Nanobody design against an actinomycete cytidine deaminase

The target was a cytidine deaminase from the Actinomycetota, an enzyme that converts cytidine to uridine.

Target sequence: MNEIDWNALRDNAHGAMRHAYAPYSNFPVGAAALVDDNRIVTGCNVENVSYGLGLCAECGLVSNLHSTGGGRLVAFSCCDSRREILMPCGRCRQLLYEFGGADLLVDTATGPRRLAELLPDAFGPDNLDEGRVNNHA

Starting nanobody: QVQLQESGGGLVQAGGSLRLSCAASGSIGKNYLMTWYRQAPGKQREWVATMTSEGYLSYASSVEGRFTLSRDNAKNTVYLQMNSLKPEDTAVYYCNLGEGLRSYWGQGTQVTVSS

Structure prediction before any mutation:
Amino acid sequence: MNEIDWNALRDNAHGAMRHAYAPYSNFPVGAAALVDDNRIVTGCNVENVSYGLGLCAECGLVSNLHSTGGGRLVAFSCCDSRREILMPCGRCRQLLYEFGGADLLVDTATGPRRLAELLPDAFGPDNLDEGRVNNHA
Amino acid sequence: QVQLQESGGGLVQAGGSLRLSCAASGSIGKNYLMTWYRQAPGKQREWVATMTSEGYLSYASSVEGRFTLSRDNAKNTVYLQMNSLKPEDTAVYYCNLGEGLRSYWGQGTQVTVSS
């Protein structure tokens, strides 16, 4: 069994952040994820003057996932220029759900959490048991 | 529906060892996470360790090197081997199973480490 190297993921996320194109917000973001074949894939945000065309770090990350062979995301970390761990936005959580599923481990300040905990009631491929989500919470 | 039963807690002297078990009953899918949390009196519940169904492991820094996760798939049971126990490890230990949008909790097992 393989131990997840969260420090390596955080270092890779910070490295990717340095390549961000964020002239409009001045808020560069980098992301890194562990793939189920032990690759690390990365992405950074790429802004556009037309905000509807901006790409979050997670967009670049999932494009990198597939351009380097596909697979499933196992663990994910995202940071800003201060190395503060960032939570993906709602759009990006849904994007990550497609490629990592409910059990993708997301780095947080208090330990890793399942992506599903960050997307309660999200509609996706596995939403068949929605009526049971809160039965024993 | 899944039910979780923790066992293996008890009283042990500092430096000792315990092995906690989390047995799952019911139907579980192929993709899940088993997580151990602990809660000491007057403190917030803290994350201890996680095992994915694929066999990836993650440990809190406070327990890394001392605690080891393992599993027995035939028994649907995850184990937490706790070595070199410290009084600071005293807490109720809970297991959690995450599967899809569902999350299940056990009742907890008390671990007490005397100095």

The site combined the target's N-terminal segment, Met1 to Trp6, with a hydrophobic patch including Leu34, Val74, Leu105 and Pro112, and the charged residues Asp103 and Arg114. Numbering ran sequentially along each chain, without an antibody scheme.

Every structure and binding call here came from prediction, and none was measured. Each trial mutated the nanobody and was compared with the reference, the best design up to then.

Trial 1. T50L/L57I changed CDR2, where Thr50 rested on target Leu105, and Leu57 lay against target Met1 while forming backbone hydrogen bonds with Asn2 and Ile4. The pair was predicted to be tolerated, with no clear gain, so the reference stayed. Leu50 also reached target Pro112, and Ile57 added Glu3 while keeping the backbone bonds. Such conservative swaps probably preserved the fit.

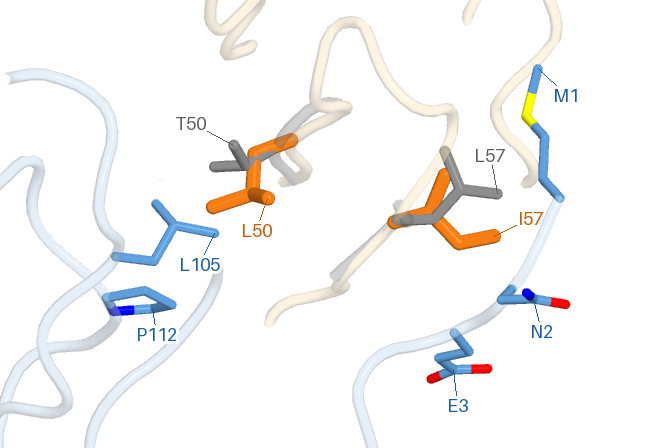
T50L/L57I with target Met1, Asn2, Glu3, Leu105 and Pro112, showing old side chains in gray, new ones in orange and target residues in blue. In every panel, a dashed line is a polar contact in that particular model; a bond that most other predictions lack is treated as absent in the text.

Trial 2. T52F/G55V replaced Thr52, which grazed target Leu105, and Gly55, whose backbone bonded to target Asn2. Predicted binding was much weaker, and the pair was dropped. No reliable pose emerged. Phenylalanine may have been too bulky, or valine unable to adopt glycine's backbone shape.

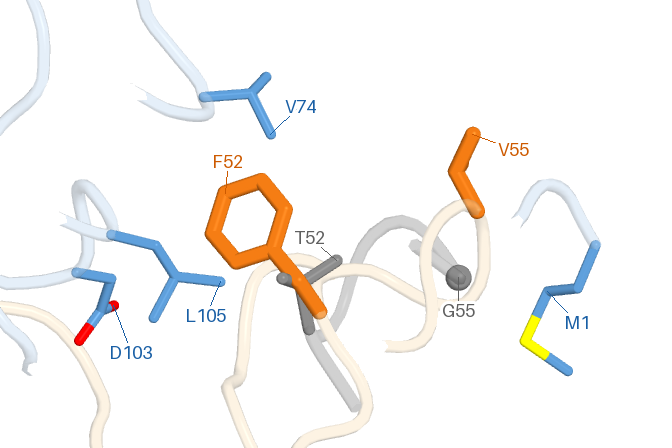
T52F/G55V with target Met1, Val74, Asp103 and Leu105.

Trial 3. N31S/Y32N altered CDR1, where Asn31 brushed target Asp103 and the Tyr32 backbone hydrogen-bonded to it. This variant was predicted to bind more tightly and became the reference. Asn32 kept the backbone bond, and Ser31 added its own hydrogen bond to Asp103. A hydroxyl suits a carboxylate, which may have helped, although the mutations were not tested separately.

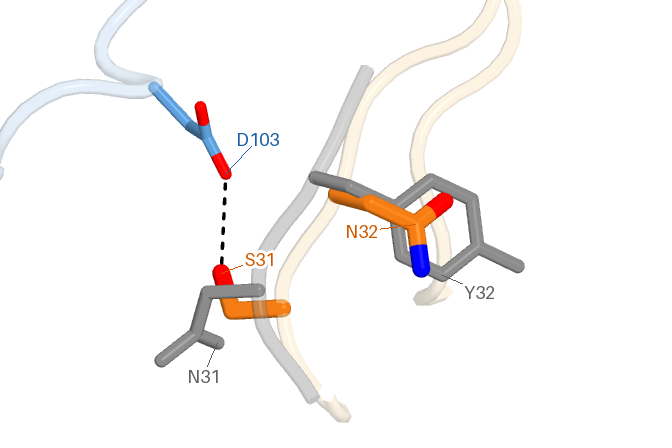
N31S/Y32N with target Asp103.

Trial 4. G29S/E99Q changed Gly29 in CDR1, which had no stable target contact, and Glu99 in CDR3, which skimmed target Arg114. Predicted binding was stronger, and both mutations were carried forward. Ser29 still had no steady partner and Gln99 remained marginal, so the contacts did not explain the gain.

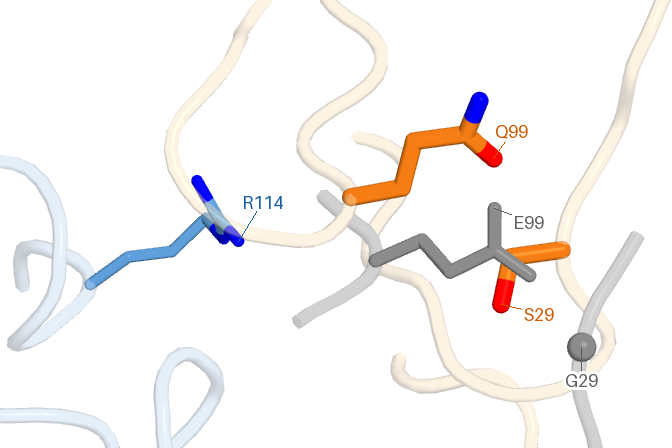
G29S/E99Q with target Arg114.

Trial 5. L57P/Y59R changed Leu57, paired with the target's N-terminal backbone, and Tyr59, which leaned on target Glu3. The combination was predicted to be severely damaging and was discarded. Arg59 formed a salt bridge with Glu3, but Pro57 lost the backbone bond to Asn2. Proline has no amide hydrogen to donate, and that loss may have outweighed the charge pairing.

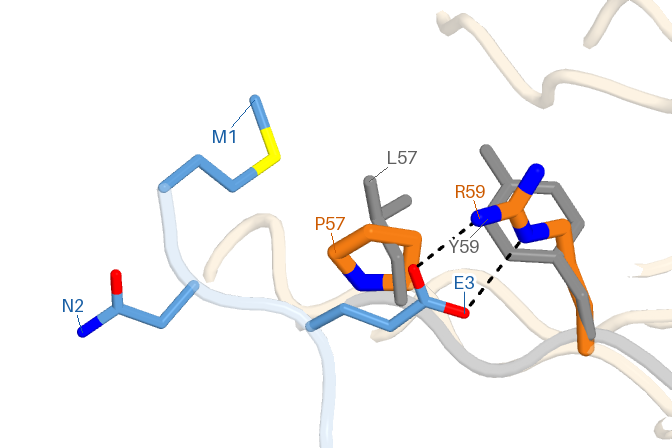
L57P/Y59R with target Met1, Asn2 and Glu3.

Trial 6. L33Y/L57H replaced two leucines: Leu33 in CDR1, against target Leu105 and Arg114, and Leu57, against target Met1. The variant was predicted to bind far more weakly, leaving the reference in place. It could not be positioned with confidence. Either ring might have fitted poorly where an aliphatic chain had sat.

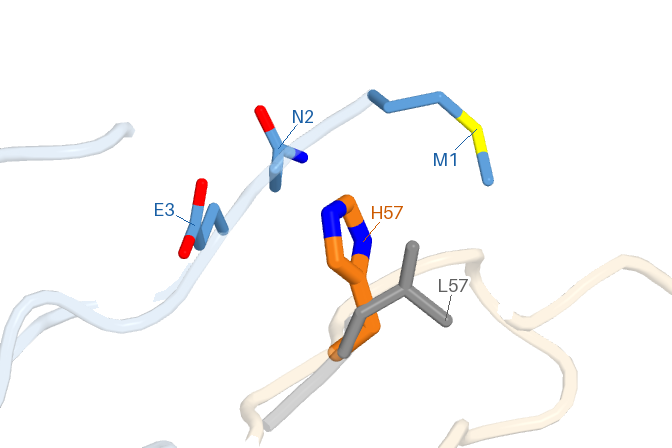
L57H with target Met1, Asn2 and Glu3.

Trial 7. Y56M/G98S changed Tyr56, nestled among target Asn2, Ile4, Leu34 and Val74, and Gly98 in CDR3, which lightly touched target Asp103 and Arg114. Predicted binding was much weaker, and neither mutation was kept. Met56 lost Leu34 and Val74, while Ser98 made only glancing contacts. The broad ring probably filled this hydrophobic patch better, though Ser98 may have shared the blame.

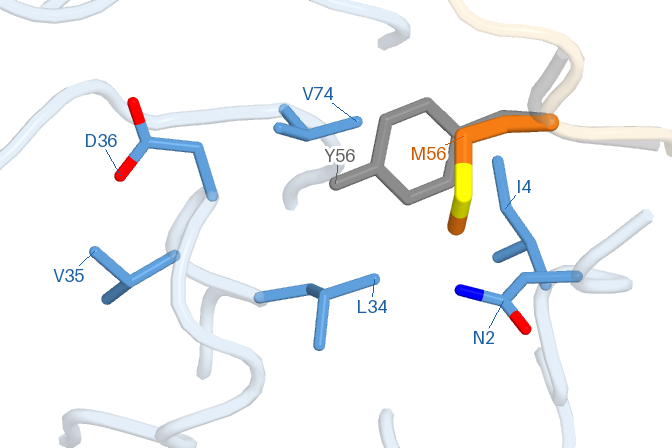
Y56M with target Asn2, Ile4, Leu34, Val35, Asp36 and Val74.

Trial 8. S31K/T52A replaced Ser31, hydrogen-bonded to target Asp103, and Thr52, at the edge of target Leu105. The pair was predicted to be highly damaging and was set aside. Lys31 only brushed Asp103, and Ala52 settled against Leu105. Losing the hydrogen bond or threonine's support of the loop might have mattered, but this trial could not distinguish them.

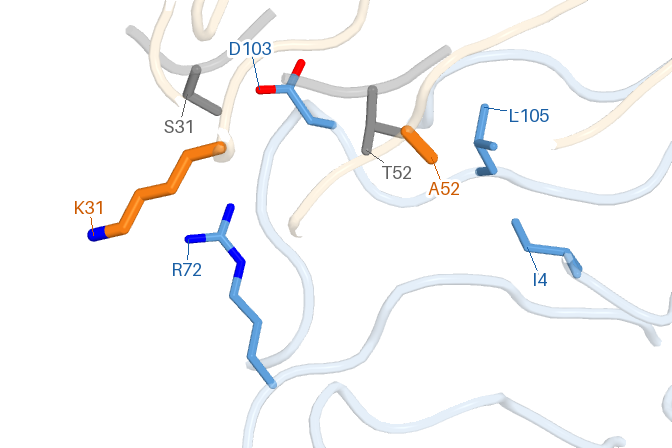
S31K/T52A with target Ile4, Arg72, Asp103 and Leu105.

Trial 9. S58Y/Y59L changed Ser58, which hydrogen-bonded to target Trp6, and Tyr59, beside target Glu3. Much weaker binding was predicted, so the reference held. No dependable pose was found. A tyrosine in serine's small space could have crowded the interface and broken the Trp6 bond.

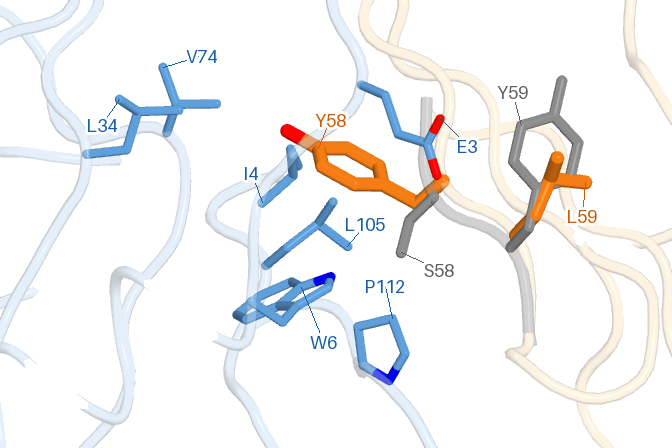
S58Y/Y59L laid onto the earlier design's pose, with target Glu3, Ile4, Trp6, Leu34, Val74, Leu105 and Pro112.

Trial 10. L33R/L57F exchanged Leu33, on target Leu105 and Arg114, and Leu57, on target Met1. This design was predicted to bind far more weakly and was dropped. Arg33 bonded to the target's Asp103 backbone, and Phe57 spread across Met1, Asn2 and Glu3. However, nanobody Ser31 and Tyr59 lost their contacts, and Glu54 lost a salt bridge to target Arg72. The larger side chains may have displaced their neighbors, and Arg33 put positive charge beside target Arg114.

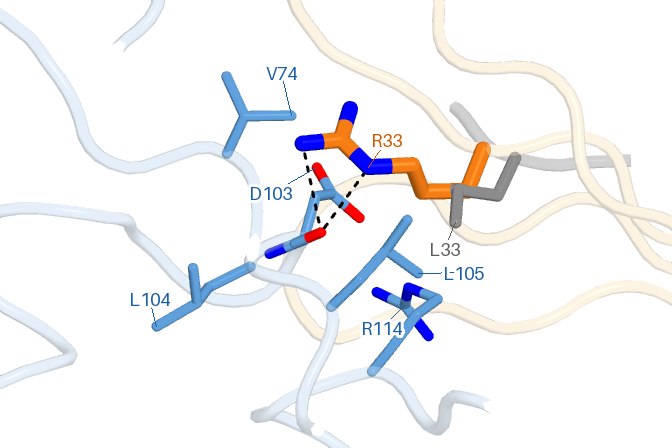
L33R with target Val74, Asp103, Leu104, Leu105 and Arg114.

Trial 11. S31K/L33V changed Ser31, bonded to target Asp103, and Leu33, against target Leu105 and Arg114. The pair was predicted to be advantageous and became the reference. Val33 lay against Asp103 and Arg114, while nanobody Thr52 closed onto Leu105. Lys31 merely grazed Asp103, and the nanobody's Glu54 salt bridge disappeared. The smaller valine may have allowed closer seating. Since S31K also appeared in trial 8, T52A became the likelier cause of that loss.

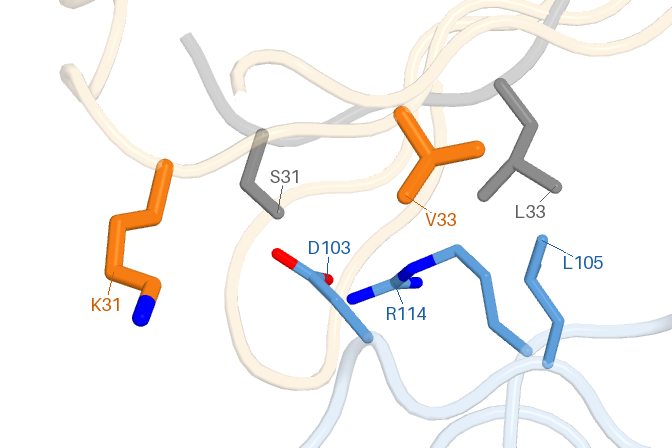
S31K/L33V with target Asp103, Leu105 and Arg114.

Trial 12. N32G/Y59W replaced Asn32, by then only skimming target Asp103, and Tyr59, on target Glu3. Predicted binding was weaker, and the reference was retained. Gly32 had no steady contact. Trp59 hydrogen-bonded to Glu3, but nanobody Gly55 lost its backbone bond to target Asn2. A looser CDR1 or a shifted CDR2 could have been responsible.

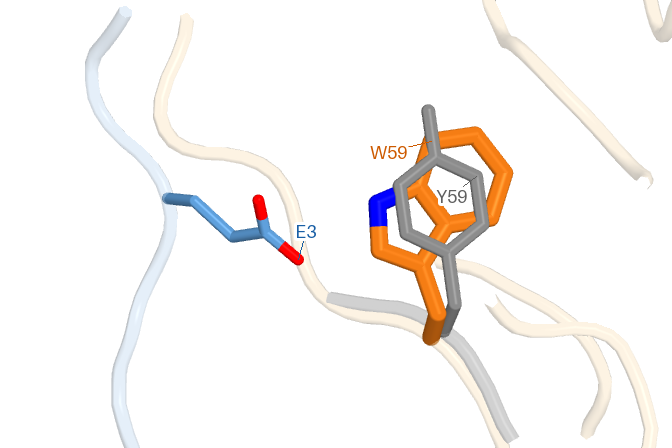
Y59W with target Glu3.

Trial 13. V33Q/L57W changed Val33, on target Asp103 and Arg114, and Leu57, on target Met1. The mutations were predicted to be strongly damaging and were not kept. Gln33 bonded to the Asp103 backbone and reached Leu105 but left Arg114, while Trp57 covered Met1 through Glu3. Despite gains elsewhere, nanobody Gly55 and Tyr59 lost their contacts, suggesting that added bulk disturbed the N-terminal pairing.

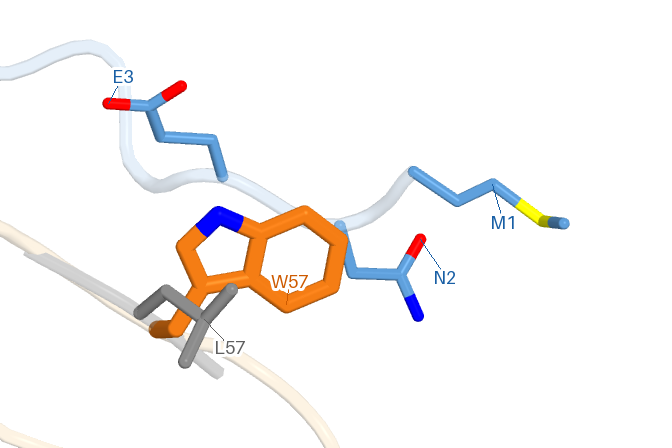
L57W with target Met1, Asn2 and Glu3.

Trial 14. L57K/Q99G replaced Leu57, against target Met1, and Gln99, at the fringe of target Arg114. Predicted binding was far weaker, so the reference stood. The complex had no trustworthy pose. Lysine may have suited the hydrophobic methionine poorly, or glycine may have loosened CDR3.

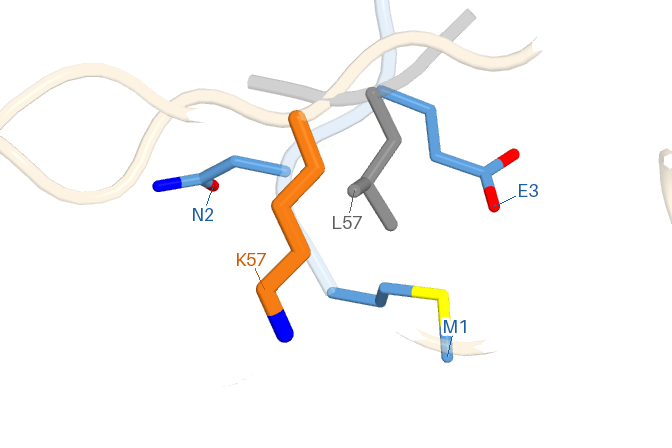
L57K with target Met1, Asn2 and Glu3.

Trial 15. K31Y/V33Y changed Lys31, which grazed target Asp103, and Val33, which rested on Asp103 and Arg114. The variant was predicted to bind much more weakly and was discarded. As in trial 6, a design with Tyr33 gave no reliable pose, hinting at limited room there, though that mutation was never tested alone.

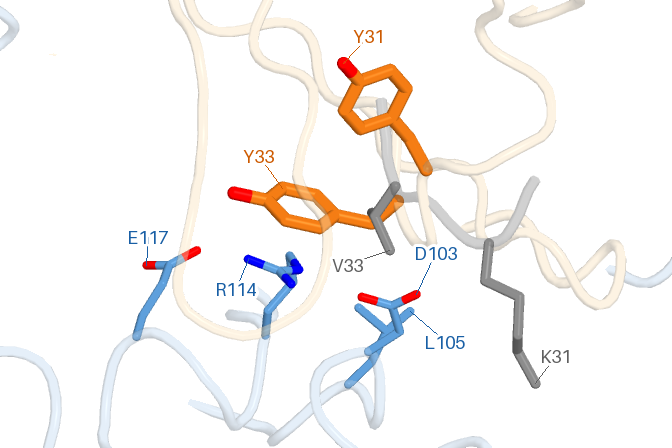
K31Y/V33Y laid onto the earlier design's pose, with target Asp103, Leu105, Arg114 and Glu117.

Trial 16. K31R/Y59L replaced Lys31, near target Asp103, and Tyr59, against target Glu3. Predicted binding was essentially unchanged, as was the reference. Arg31 lay against the like-charged target Arg72, and Leu59 only brushed Glu3. Nanobody Glu54 regained its salt bridge while Thr52 lost its packing on target Leu105, so gains and losses may have balanced. Tolerance of Y59L here pointed to S58Y as the likelier problem in trial 9.

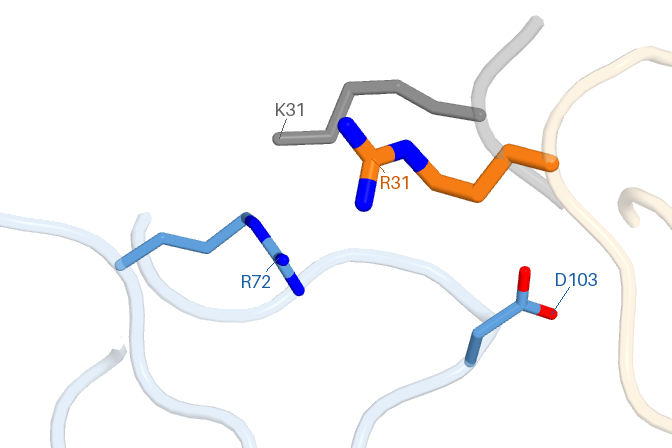
K31R with target Arg72 and Asp103.

The best design came from trial 11 and carried G29S/N31K/Y32N/L33V/E99Q. It was predicted to bind far more tightly than the starting nanobody, with a confidently modelled interface.

Final nanobody: QVQLQESGGGLVQAGGSLRLSCAASGSISKKNVMTWYRQAPGKQREWVATMTSEGYLSYASSVEGRFTLSRDNAKNTVYLQMNSLKPEDTAVYYCNLGQGLRSYWGQGTQVTVSS

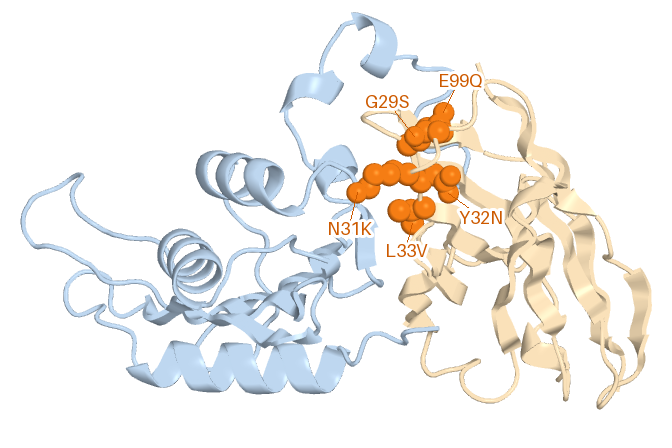
The final complex, with the target in pale blue, the nanobody in pale orange and side chains differing from the start as orange spheres.

The predictions favored an intact CDR2 along the target's N-terminus. Gly55 and an aliphatic residue at 57, leucine or isoleucine, supplied the backbone pairing. Aromatic Tyr56 covered target Ile4, Leu34 and Val74, and small, polar Ser58 bonded to target Trp6. Nearby, nanobody Thr50 and Thr52 met target Leu105, and framework Trp47 covered target Gly111 and Pro112.

Against target Asp103 and Arg114, the predictions favored a compact hydrophobic residue at nanobody position 33. The CDR3 backbone at Gly100 and Arg102 also bonded to Arg114, with Leu101 resting on target Ala116. Nanobody positions 31 and 59 appeared more permissive.

Because mutations came in pairs, the warnings remained inferences. The predictions argued against proline, rings or lysine at 57, larger or polar residues at 33, added bulk at 55 or 58, and replacing Thr52 or Tyr56. Extra contacts often accompanied weaker predicted binding when existing ones were disturbed.